The target is a STAS domain-containing protein from Streptomyces, possibly just one domain of it: MTVPGRGVLRVLRVAGEVDIDTAPVLQFALQQSVADRPHTTVVDLSALVFGDSSTLNALIRAHHRLPALVITGPLRPTVRRLFTLSGLEDFFTTAPDTGTVVKRVTAP

Starting antibody Fv, numbered sequentially along its heavy (H:) and light (L:) chains: VH: QVQLQQPGAELVKPGASVRLSCKASGYTFEDYSIYWVRQRPGQGLQSIGGIEILWDKKNFNERFKTKATLTVDKSSSIAYLQLNSLTSEDSAVYYCTRGGKEDDNDFEEYWGQGTLVTVSA VL: DIQMTQTTSSLSASLGDRVTISCRASQDIIGELNWYQQKPDGTVKLLIYYANKLQSGVSSRFSGSGSGTDYSLTIKNLEQEDIATYFCQQLFLYPYTFGGGTKLEIK

A model of the two together, with the target as the first chain:
């Protein structure tokens, strides 16, 4: 989902499984956000079923290249475990859901 | 033009606290992170911690988690590093940096000139 | 924490030489690495970002290479003004650790 006014907010909704075979799709979407440089990029993982180290590496690269990157849930237990076991549960900026971020960024 | 202004020196006594300032100008303060780095005499560079200002997300080097406190004053565009319970081992130059972002094939990272903290009886 | 190792702490070379400074990470950092120059007066300048991208305003005599855990900075046609200490820094995971530095002297 892209919010009008290209310099404000971009939402990337990630669904299904992300592994070495599908990570290029996520990487491409993140790279488009890097090129457009919205004020905030939300990566909504609420529909993500499976992720691995390729998922995490893509997010880490994007974190360093975007003005702001926010991870939203609610995360499925297996995805939450991925972040916890990788030592990354406190690394990213997070919010409970995408609606919370949208309200915060678009508030007058 | 982006600038990070730091006072040149601070002289403090062992056991005391000091609060170092980093005044940012030339950009939207809240949109970038501020990171602090120290360099002891004759030594390398050491990350202390930083703050992503928009989301109030603090990142600490575990070695400094109890030694250092990070705050900002958004209205004045000033970042602060407070150092507690100073010893001679804390004598160093302390740099603030604006975290870099790639823009048009450039990594827009900026460093303050550093504050020399001397801990002396 | 990710350890960054620059095993050469000091290096002497002649004007016009080519030198290579090495930096090794304790784990794969996927090219998230910067190189800095620190002049004797303490001034720090970014040279190379993301392993191999030249910062604007930096001489093309500087280049970076590497991947995974092994990275290097190359300086060709050494000039007197290249007298400095060179640091790598990983930007993969916080804390963003620095190498110990390599001091370059011109003999």
């Amino acid at each position: 989902m892209t919010v009008p006014g290209r310099g404000v907010l971009r939402v990337l909704r990630v669904a299904g499984e992300v592994d070495i075979d599908t990570a290029p799709v996520l990487q491409f979407a993140l790279q488009q956000s890097v090129a457009d440089r919205p004020h905030t990029t939300v990566v909504d993982l609420s529909a993500l079923v499976f992720g691995d180290s390729s998922t995490l590496n893509a997010l880490i690269r994007a974190h360093h290249r975007l003005p702001a990157l926010v991870i939203t849930g609610p995360l499925r237990p297996t995805v939450r475990r991925l972040f916890t076991l990788s030592g990354l549960e406190d690394f990213f900026t997070t919010a409970p859901d995408t609606g919370t971020v949208v309200k915060r960024v678009t508030a007058p | 033009q982006v600038q990070l202004q730091q006072p040149g020196a601070e002289l403090v006594k062992p056991g005391a606290s000091v609060r170092l300032s980093c005044k940012a100008s030339g950009y939207t303060f809240e949109d970038y992170s501020i990171y602090w780095v120290r360099q002891r005499p004759g030594q390398g560079l050491q990350s202390i911690g930083g703050i992503e200002i928009l989301w109030d997300k603090k990142n600490f080097n575990e070695r400094f988690k109890t030694k250092a406190t990070l705050t900002v004053d958004k209205s004045s565009s000033i970042a602060y590093l407070q150092l507690n319970s100073l010893t001679s081992e804390d004598s160093a130059v302390y740099y603030c940096t604006r975290g870099g972002k790639e823009d048009d094939n450039d990594f827009e990272e900026y460093w303050g000139q550093g504050t020399l903290v001397t801990v002396s009886a | 924490d990710i350890q960054m190792t620059q095993t050469t702490s000091s290096l002497s070379a002649s004007l016009g030489d080519r030198v290579t400074i090495s930096c090794r990470a304790s784990q794969d950092i996927i090219g998230e690495l910067n190189w800095y120059q620190q002049k004797p007066d303490g001034t720090v300048k970014l040279l190379i970002y993301y392993a191999n991208k030249l910062q604007s305003g930096v001489s093309s005599r500087f280049s970076g290479s590497g991947s995974g855990t092994d990275y290097s900075l190359t300086i060709k046609n050494l000039e007197q003004e290249d007298i400095a200490t060179y640091f790598c820094q990983q930007l993969f995971l916080y804390p963003y650790t620095f190498g110990g530095g390599t001091k370059l002297e011109i003999k």

Nothing here has been assayed; all structures and effects on binding are model predictions.

## Round 1

Scored H:E52S + L:I30Y + L:Y50R; predicted verdict strongly detrimental. In the parent, H:Glu52 hydrogen-bonds to target Thr93, L:Ile30 lies against Asn57 and Arg61, and L:Tyr50 meets His64 and Arg65. The variant cannot be placed reliably. A new arginine facing Arg65 may be repelled, but no swap is tested alone.

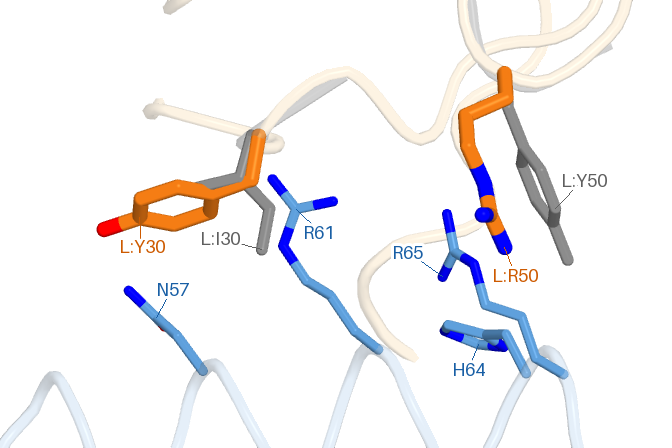
L:Y50R and L:I30Y overlaid on the parent's pose near Asn57, Arg61, His64 and Arg65, with old side chains gray, new ones orange and target residues blue. Only one of the repeated predictions is pictured each time, with dashes for its possible hydrogen bonds; the text counts only contacts that most of the models share.

## Round 2

In this model, H:L54A + H:G99P + L:L93Q appears to leave the binder much worse at binding. The parent's H:Leu54 rests on target His39 and L:Leu93 on Leu88 and Phe91, while H:Gly99 has no steady partner. No dependable pose emerges. Proline could distort CDR-H3, though the blame cannot be divided.

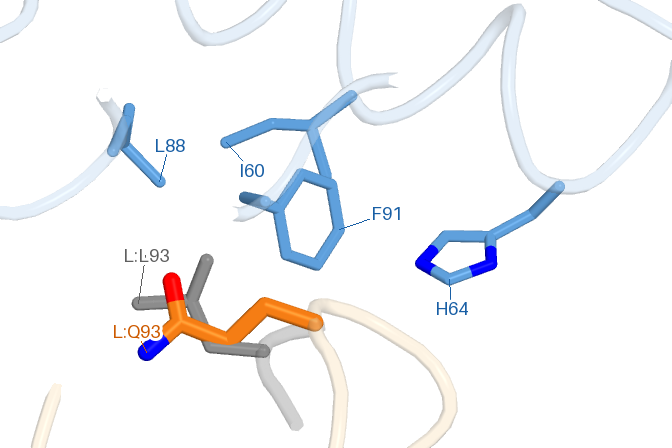
L:L93Q overlaid on the parent's pose near target Ile60, His64, Leu88 and Phe91.

## Round 3

I'd call H:G99Y a predicted winner. Where glycine offers no side chain, tyrosine reaches from CDR-H3 to target His64, lying against it and hydrogen-bonding. That pairing of ring and hydroxyl probably outweighs the contacts H:Lys57 loses with target Phe91, Phe92 and Thr93. This variant becomes the parent.

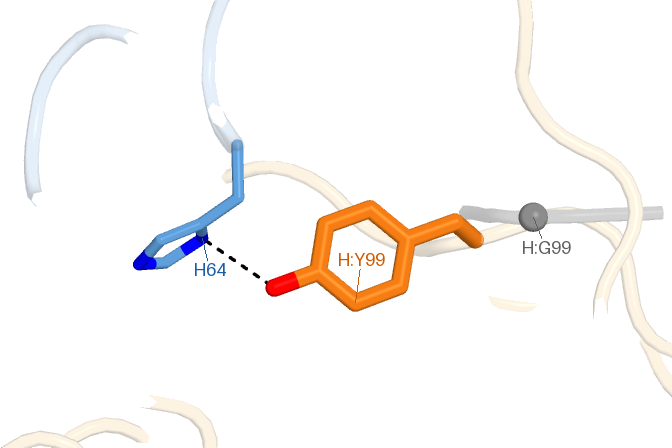
H:G99Y beside target His64.

## Round 4

Scored H:K57W + H:Y99L + L:I30E; the computed verdict is a heavy loss. The swaps replace a lysine bonded to target Asp90's backbone, the new tyrosine at His64, and the isoleucine against Asn57 and Arg61. With all of these disturbed together, the model finds no convincing complex.

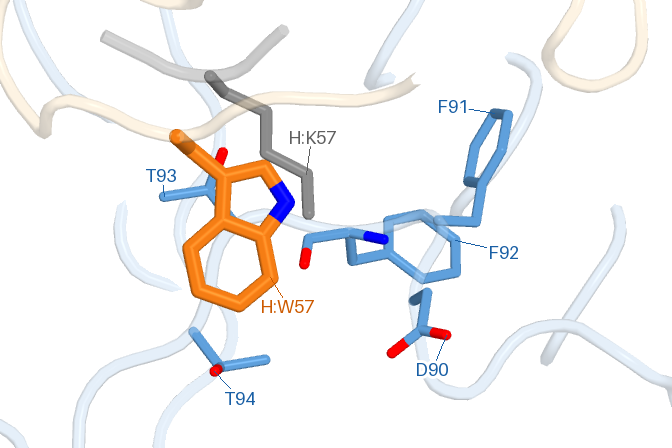
H:K57W beside target Asp90, Phe91, Phe92, Thr93 and Thr94.

## Round 5

H:K57L + L:Y94R + L:Y96R appears to weaken modelled binding severely, and the pose is unresolved. Leucine cannot reproduce H:Lys57's side-chain hydrogen bond. In CDR-L3, L:Tyr94 sits against target His63 and Phe91, and L:Tyr96 grazes His63 and His64. Adding positive charges beside this arginine-bearing helix may be unfavorable.

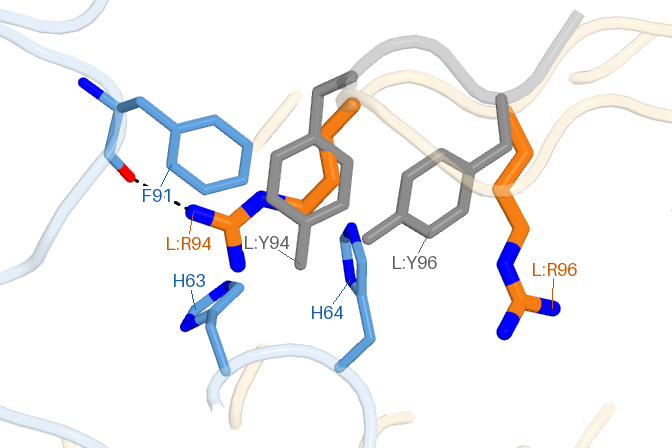
L:Y94R and L:Y96R near target His63, His64 and Phe91.

## Round 6

I'd call H:W55Y a big loser for predicted binding. The CDR-H2 tryptophan hydrogen-bonds to target Thr40 and covers Val70, Thr93, Val101 and Arg104. With tyrosine, no trustworthy pose remains. This lone swap shows that aromaticity is not enough; the indole's shape and NH probably suit the site in a way a phenol does not.

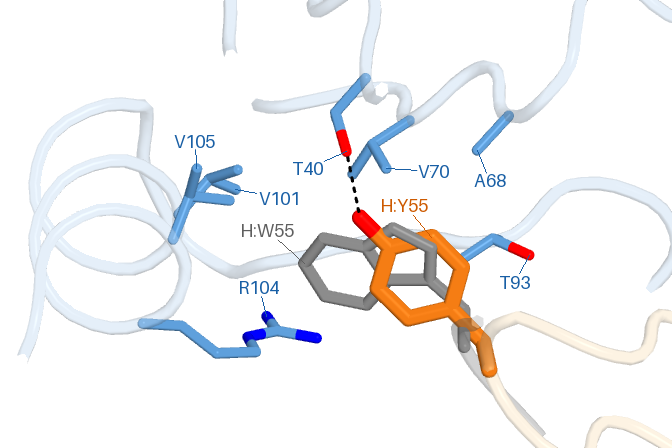
H:W55Y among target Thr40, Ala68, Val70, Thr93, Val101, Arg104 and Val105.

## Round 7

Scored H:E52K + H:N105D + L:Q55R; predicted verdict beneficial. H:Glu52's hydrogen bonds to target His63 and Thr93 give way to lysine bonds with the backbone of His63 and Leu66, whose carbonyls suit an amine. H:Leu54 gains target Pro67 and Ala68, while L:Leu91 loses its bond to His64. The other swapped positions make no steady contact before or after, though their charges could matter. All three carry forward.

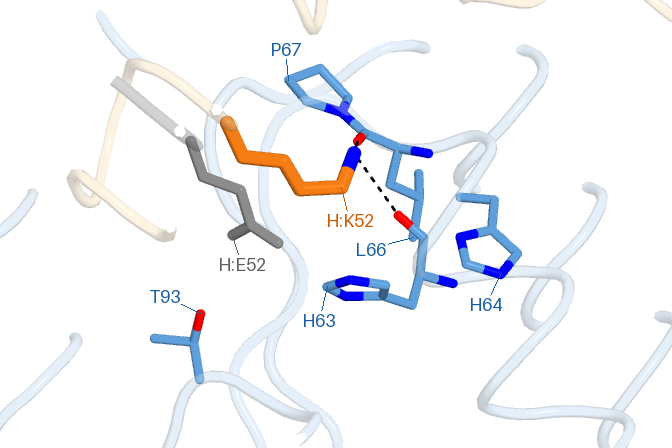
H:E52K near target His63, His64, Leu66, Pro67 and Thr93.

## Round 8

In this model, H:D103A + L:F92Q + L:Y94R leaves binding far poorer, with no reliable placement. H:Asp103 has no steady contact to lose, but L:Phe92 covers target Asn57 and Ile60, and L:Tyr94 covers His63, His64 and Phe91. Trading both rings for flexible polar chains plausibly undermines CDR-L3's fit.

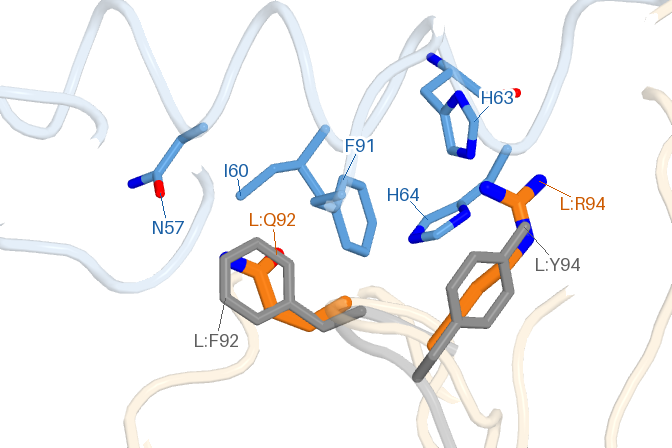
L:Y94R and L:F92Q overlaid on the parent's pose near target Asn57, Ile60, His63, His64 and Phe91.

## Round 9

I'd call H:L54A + L:L93R a winner in the prediction. H:Ala54 gives up leucine's contact with target Ala68, keeps His39 and Pro67, and adds a backbone hydrogen bond to His39, perhaps by sitting closer. L:Arg93 leaves target Ile60, stays against Phe91 and bonds to Gly87's backbone. L:Gln27 gains a bond to target Ser86, while H:Lys57 lets go of Asp90 and L:Ile30 of Arg61. The pair joins the parent, so H:L54A, also in round 2, is acceptable in this company.

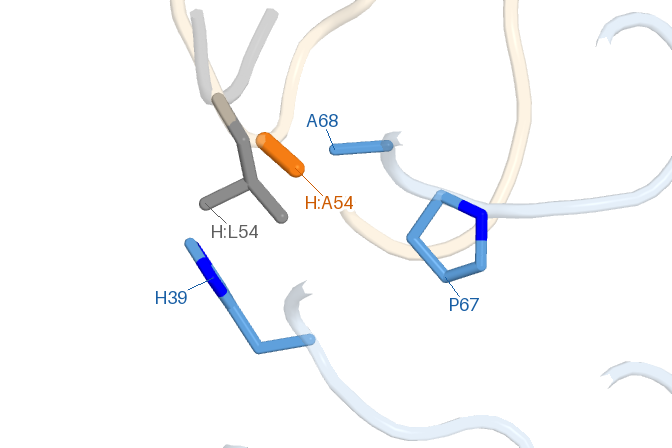
H:L54A beside target His39, Pro67 and Ala68.

## Round 10

Scored H:Y32R + H:E102F + L:L91N; computed verdict detrimental. H:Tyr32 rests against target Arg37, whereas arginine only brushes His64 and Arg65, and H:Asp31 loses its backbone bond to Arg37. H:Phe102 adds packing with target Val34 and Arg37, and L:Asn91 preserves leucine's His64 contacts. Adding a positive charge and removing a negative one near target arginines may outweigh the extra packing.

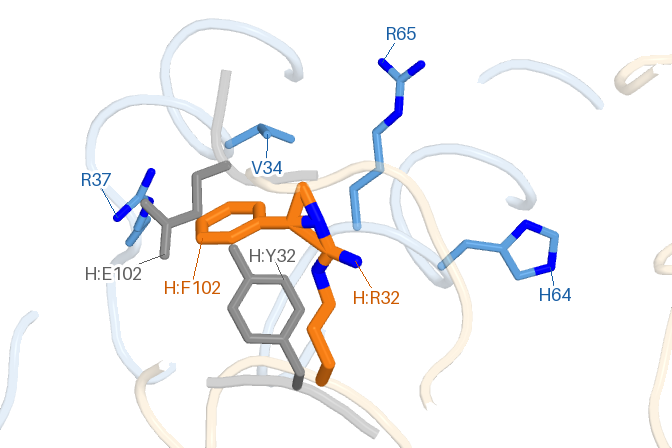
H:E102F and H:Y32R near target Val34, Arg37, His64 and Arg65.

## Round 11

L:L91F + L:F92S appears to make modelled binding much worse. L:Phe91 meets target Arg61 instead of leucine's partner His64, and L:Ser92 merely skims Asn57 where phenylalanine covers Ile60, Ser86 and Leu88. The binder shifts: H:Tyr35 picks up His64, but H:Ala54 leaves His39. Serine is probably too small and polar for that largely hydrophobic patch.

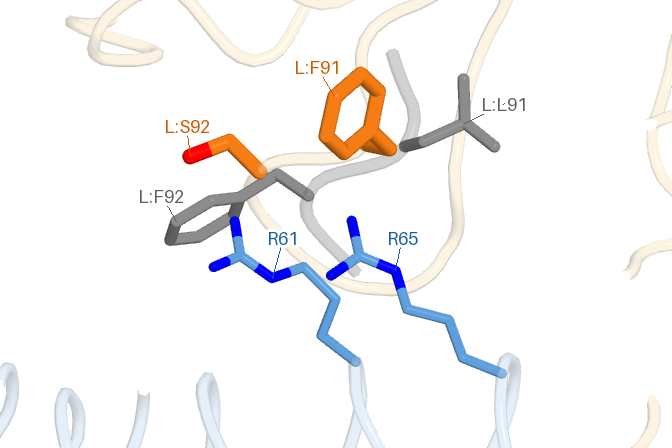
L:F92S and L:L91F near target Arg61 and Arg65, with the old binder overlaid on the new pose.

## Round 12

I'd call H:A54G + H:F107W a predicted loser. Glycine gives up alanine's hold on target His39 and Pro67, backbone bond included. H:Trp107 meets His64 more fully than phenylalanine does, and H:Lys101 gains Arg65, yet the design falls behind. Alanine's methyl may supply both packing and useful backbone restraint.

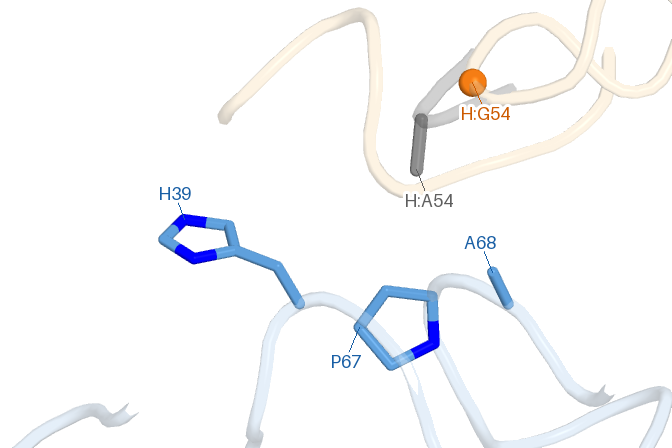
H:A54G near target His39, Pro67 and Ala68.

## Round 13

Scored H:Y32Q + H:W55L + H:D106E; predicted verdict inconsequential, so the parent stays. H:Gln32 only grazes target Arg37, and H:106 remains out of contact. H:Leu55 keeps target Ala68 and Thr93 but loses Thr40, Val70, Val101 and Arg104, and H:Ala54 leaves His39. H:Lys101 gains Arg65, but the contacts do not explain why these losses are tolerated when tyrosine at H:55 is not.

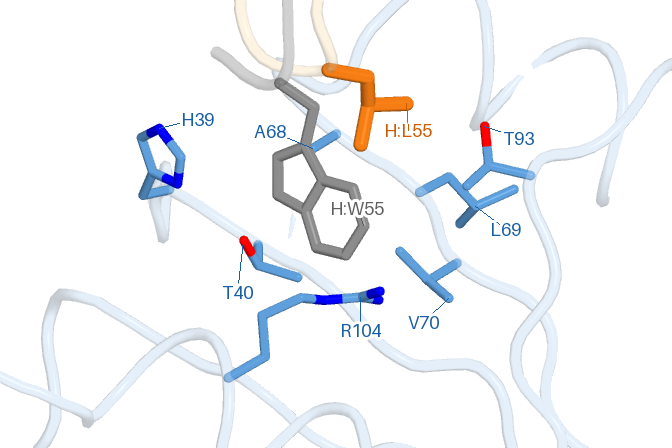
H:W55L among target His39, Thr40, Ala68, Leu69, Val70, Thr93 and Arg104.

## Round 14

In this model, H:W55Q + L:Y50T + L:F92V appears to cut binding sharply. H:Gln55 bonds to target Thr93 and the Leu69 backbone but lacks tryptophan's broad coverage. L:Thr50 trades packing against Arg61 for a bond to Arg65, and L:Val92 retains Ile60 without Ser86 or Leu88. The complex rearranges, and its new polar contacts apparently cannot compensate for shrinking these aromatic residues together.

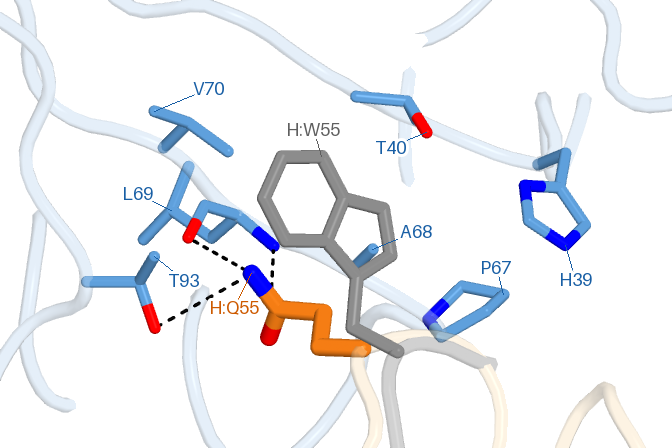
H:W55Q among target His39, Thr40, Pro67, Ala68, Leu69, Val70 and Thr93.

## Round 15

I'd call H:K52T + L:G31M + L:R93K a major predicted loser, with no credible pose. Threonine is probably too short for H:Lys52's bonds to target His63 and Leu66, methionine adds bulk where glycine skims Arg61, and lysine may miss L:Arg93's bond to Gly87. Which matters most is unresolved.

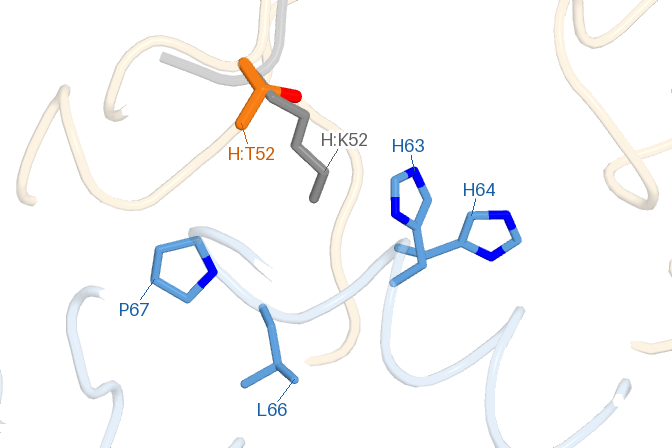
H:K52T overlaid on the parent's pose near target His63, His64, Leu66 and Pro67.

## Round 16

Scored H:D104G + H:F107L + L:R93Y; modelled verdict detrimental. H:Asp104's faint contacts with target Gln31 and Arg65 vanish, and H:107 now brushes Arg65 rather than His64. L:Tyr93 covers Gly87, Leu88 and Phe91 but lacks arginine's hydrogen bond. H:Tyr99 and H:Lys101 gain packing, while L:Ile30 and L:Glu32 lose contacts along the target helix, which may be the greater cost.

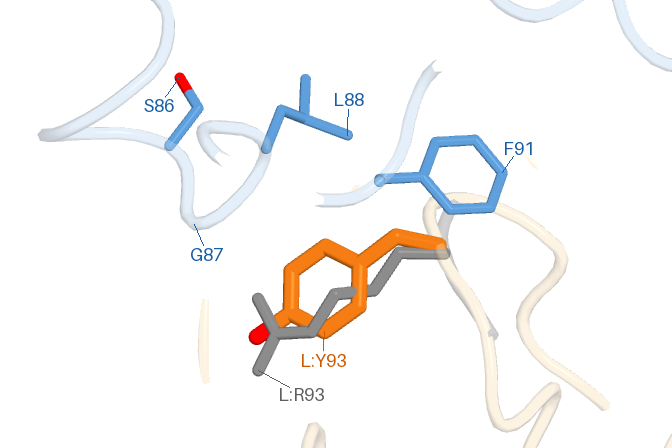
L:R93Y near target Ser86, Gly87, Leu88 and Phe91.

## Round 17

H:Y32W + H:K52E + L:Y94D appears to improve computed binding. H:Trp32 keeps target Arg37 and adds Arg65, a broad ring being a good partner for arginine. H:52 returns to glutamate, exchanging its backbone partners for contact with Ala68. L:Asp94 keeps Phe91 but drops tyrosine's bond to His63. H:Lys57 and H:Glu102 gain bonds to target Phe91 and Gln31. The more negative charge may suit this arginine-rich face, though no swap earns separate credit. All three enter the parent.

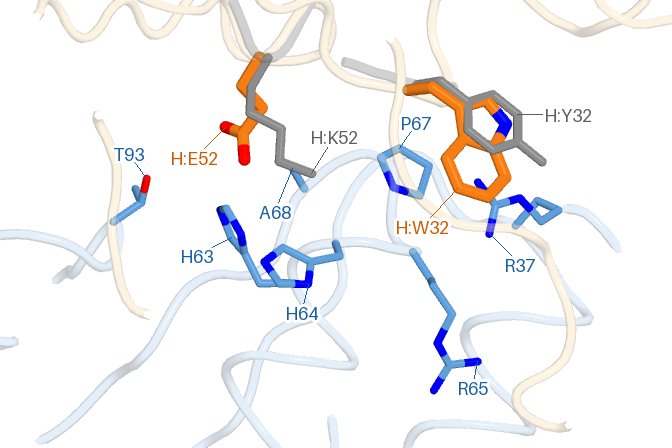
H:K52E and H:Y32W near target Arg37, His63, His64, Arg65, Pro67, Ala68 and Thr93.

## Round 18

I'd call H:K57Q + H:K101Q + L:G31W a large predicted loss; the binder has no dependable placement. H:Lys57 bonds to target Phe91's backbone and Thr93 in the parent, while H:Lys101 and L:Gly31 only skim Arg65 and Arg61, respectively. Glutamine may lack the reach at H:57, or tryptophan may crowd the helix.

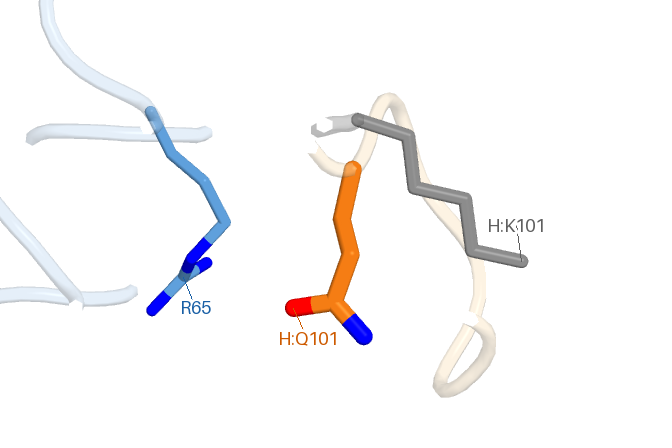
H:K101Q overlaid on the parent's pose beside target Arg65.

## What the predictions favor

The best design comes from round 17: VH: QVQLQQPGAELVKPGASVRLSCKASGYTFEDWSIYWVRQRPGQGLQSIGGIEIAWDKKNFNERFKTKATLTVDKSSSIAYLQLNSLTSEDSAVYYCTRYGKEDDDDFEEYWGQGTLVTVSA VL: DIQMTQTTSSLSASLGDRVTISCRASQDIIGELNWYQQKPDGTVKLLIYYANKLRSGVSSRFSGSGSGTDYSLTIKNLEQEDIATYFCQQLFRDPYTFGGGTKLEIK

It carries H:Y32W + H:L54A + H:G99Y + H:N105D + L:Q55R + L:L93R + L:Y94D, and is predicted to bind far better than the start, with a confidently modelled interface.

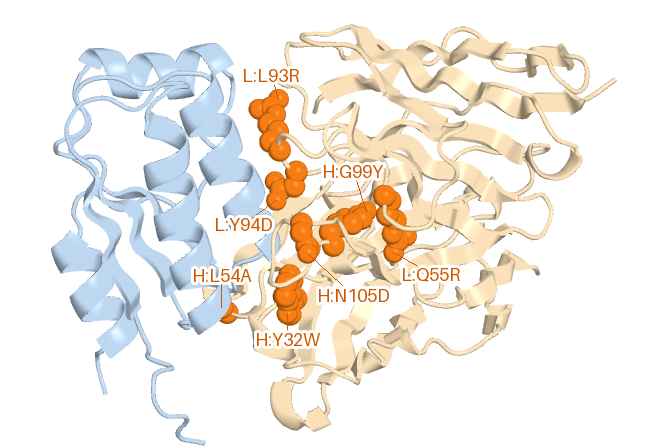
The final complex, target pale blue and binder pale orange, with side chains that differ from the start as orange spheres.

On the heavy chain, the predictions favor tryptophan at H:55, spanning the target's Thr40 and Val70 strands and Val101 helix, although leucine is tolerated in one combination. Beside it go a small alanine at H:54 for His39 and Pro67, and lysine at H:57 for Phe91 and Thr93. H:52 accepts glutamate or lysine, depending on context. The target's arginines suit an acid at H:31, salt-bridged to Arg6 and Arg37, and an aromatic ring at H:32. Tyrosine at H:99 is the only gain isolated to one swap, though its His64 contact is not evident in the final model.

On the light chain, they favor L:Ile30, L:Glu32 and L:Tyr50 along the target helix from Ser53 to Arg61, with the glutamate countering Arg61. L:Leu91 and L:Tyr96 hold His64, a large hydrophobe at L:92 covers Ile60 and Leu88, and L:Arg93 combines packing against Phe91 with a bond to Gly87's backbone.

The clearest thing to avoid is tyrosine at H:55. On the weaker evidence of combined swaps, the predictions also discourage replacing H:Lys57, shrinking L:Phe92, enlarging L:Gly31, putting glycine at H:54, and placing arginine at H:32, L:50 or L:94.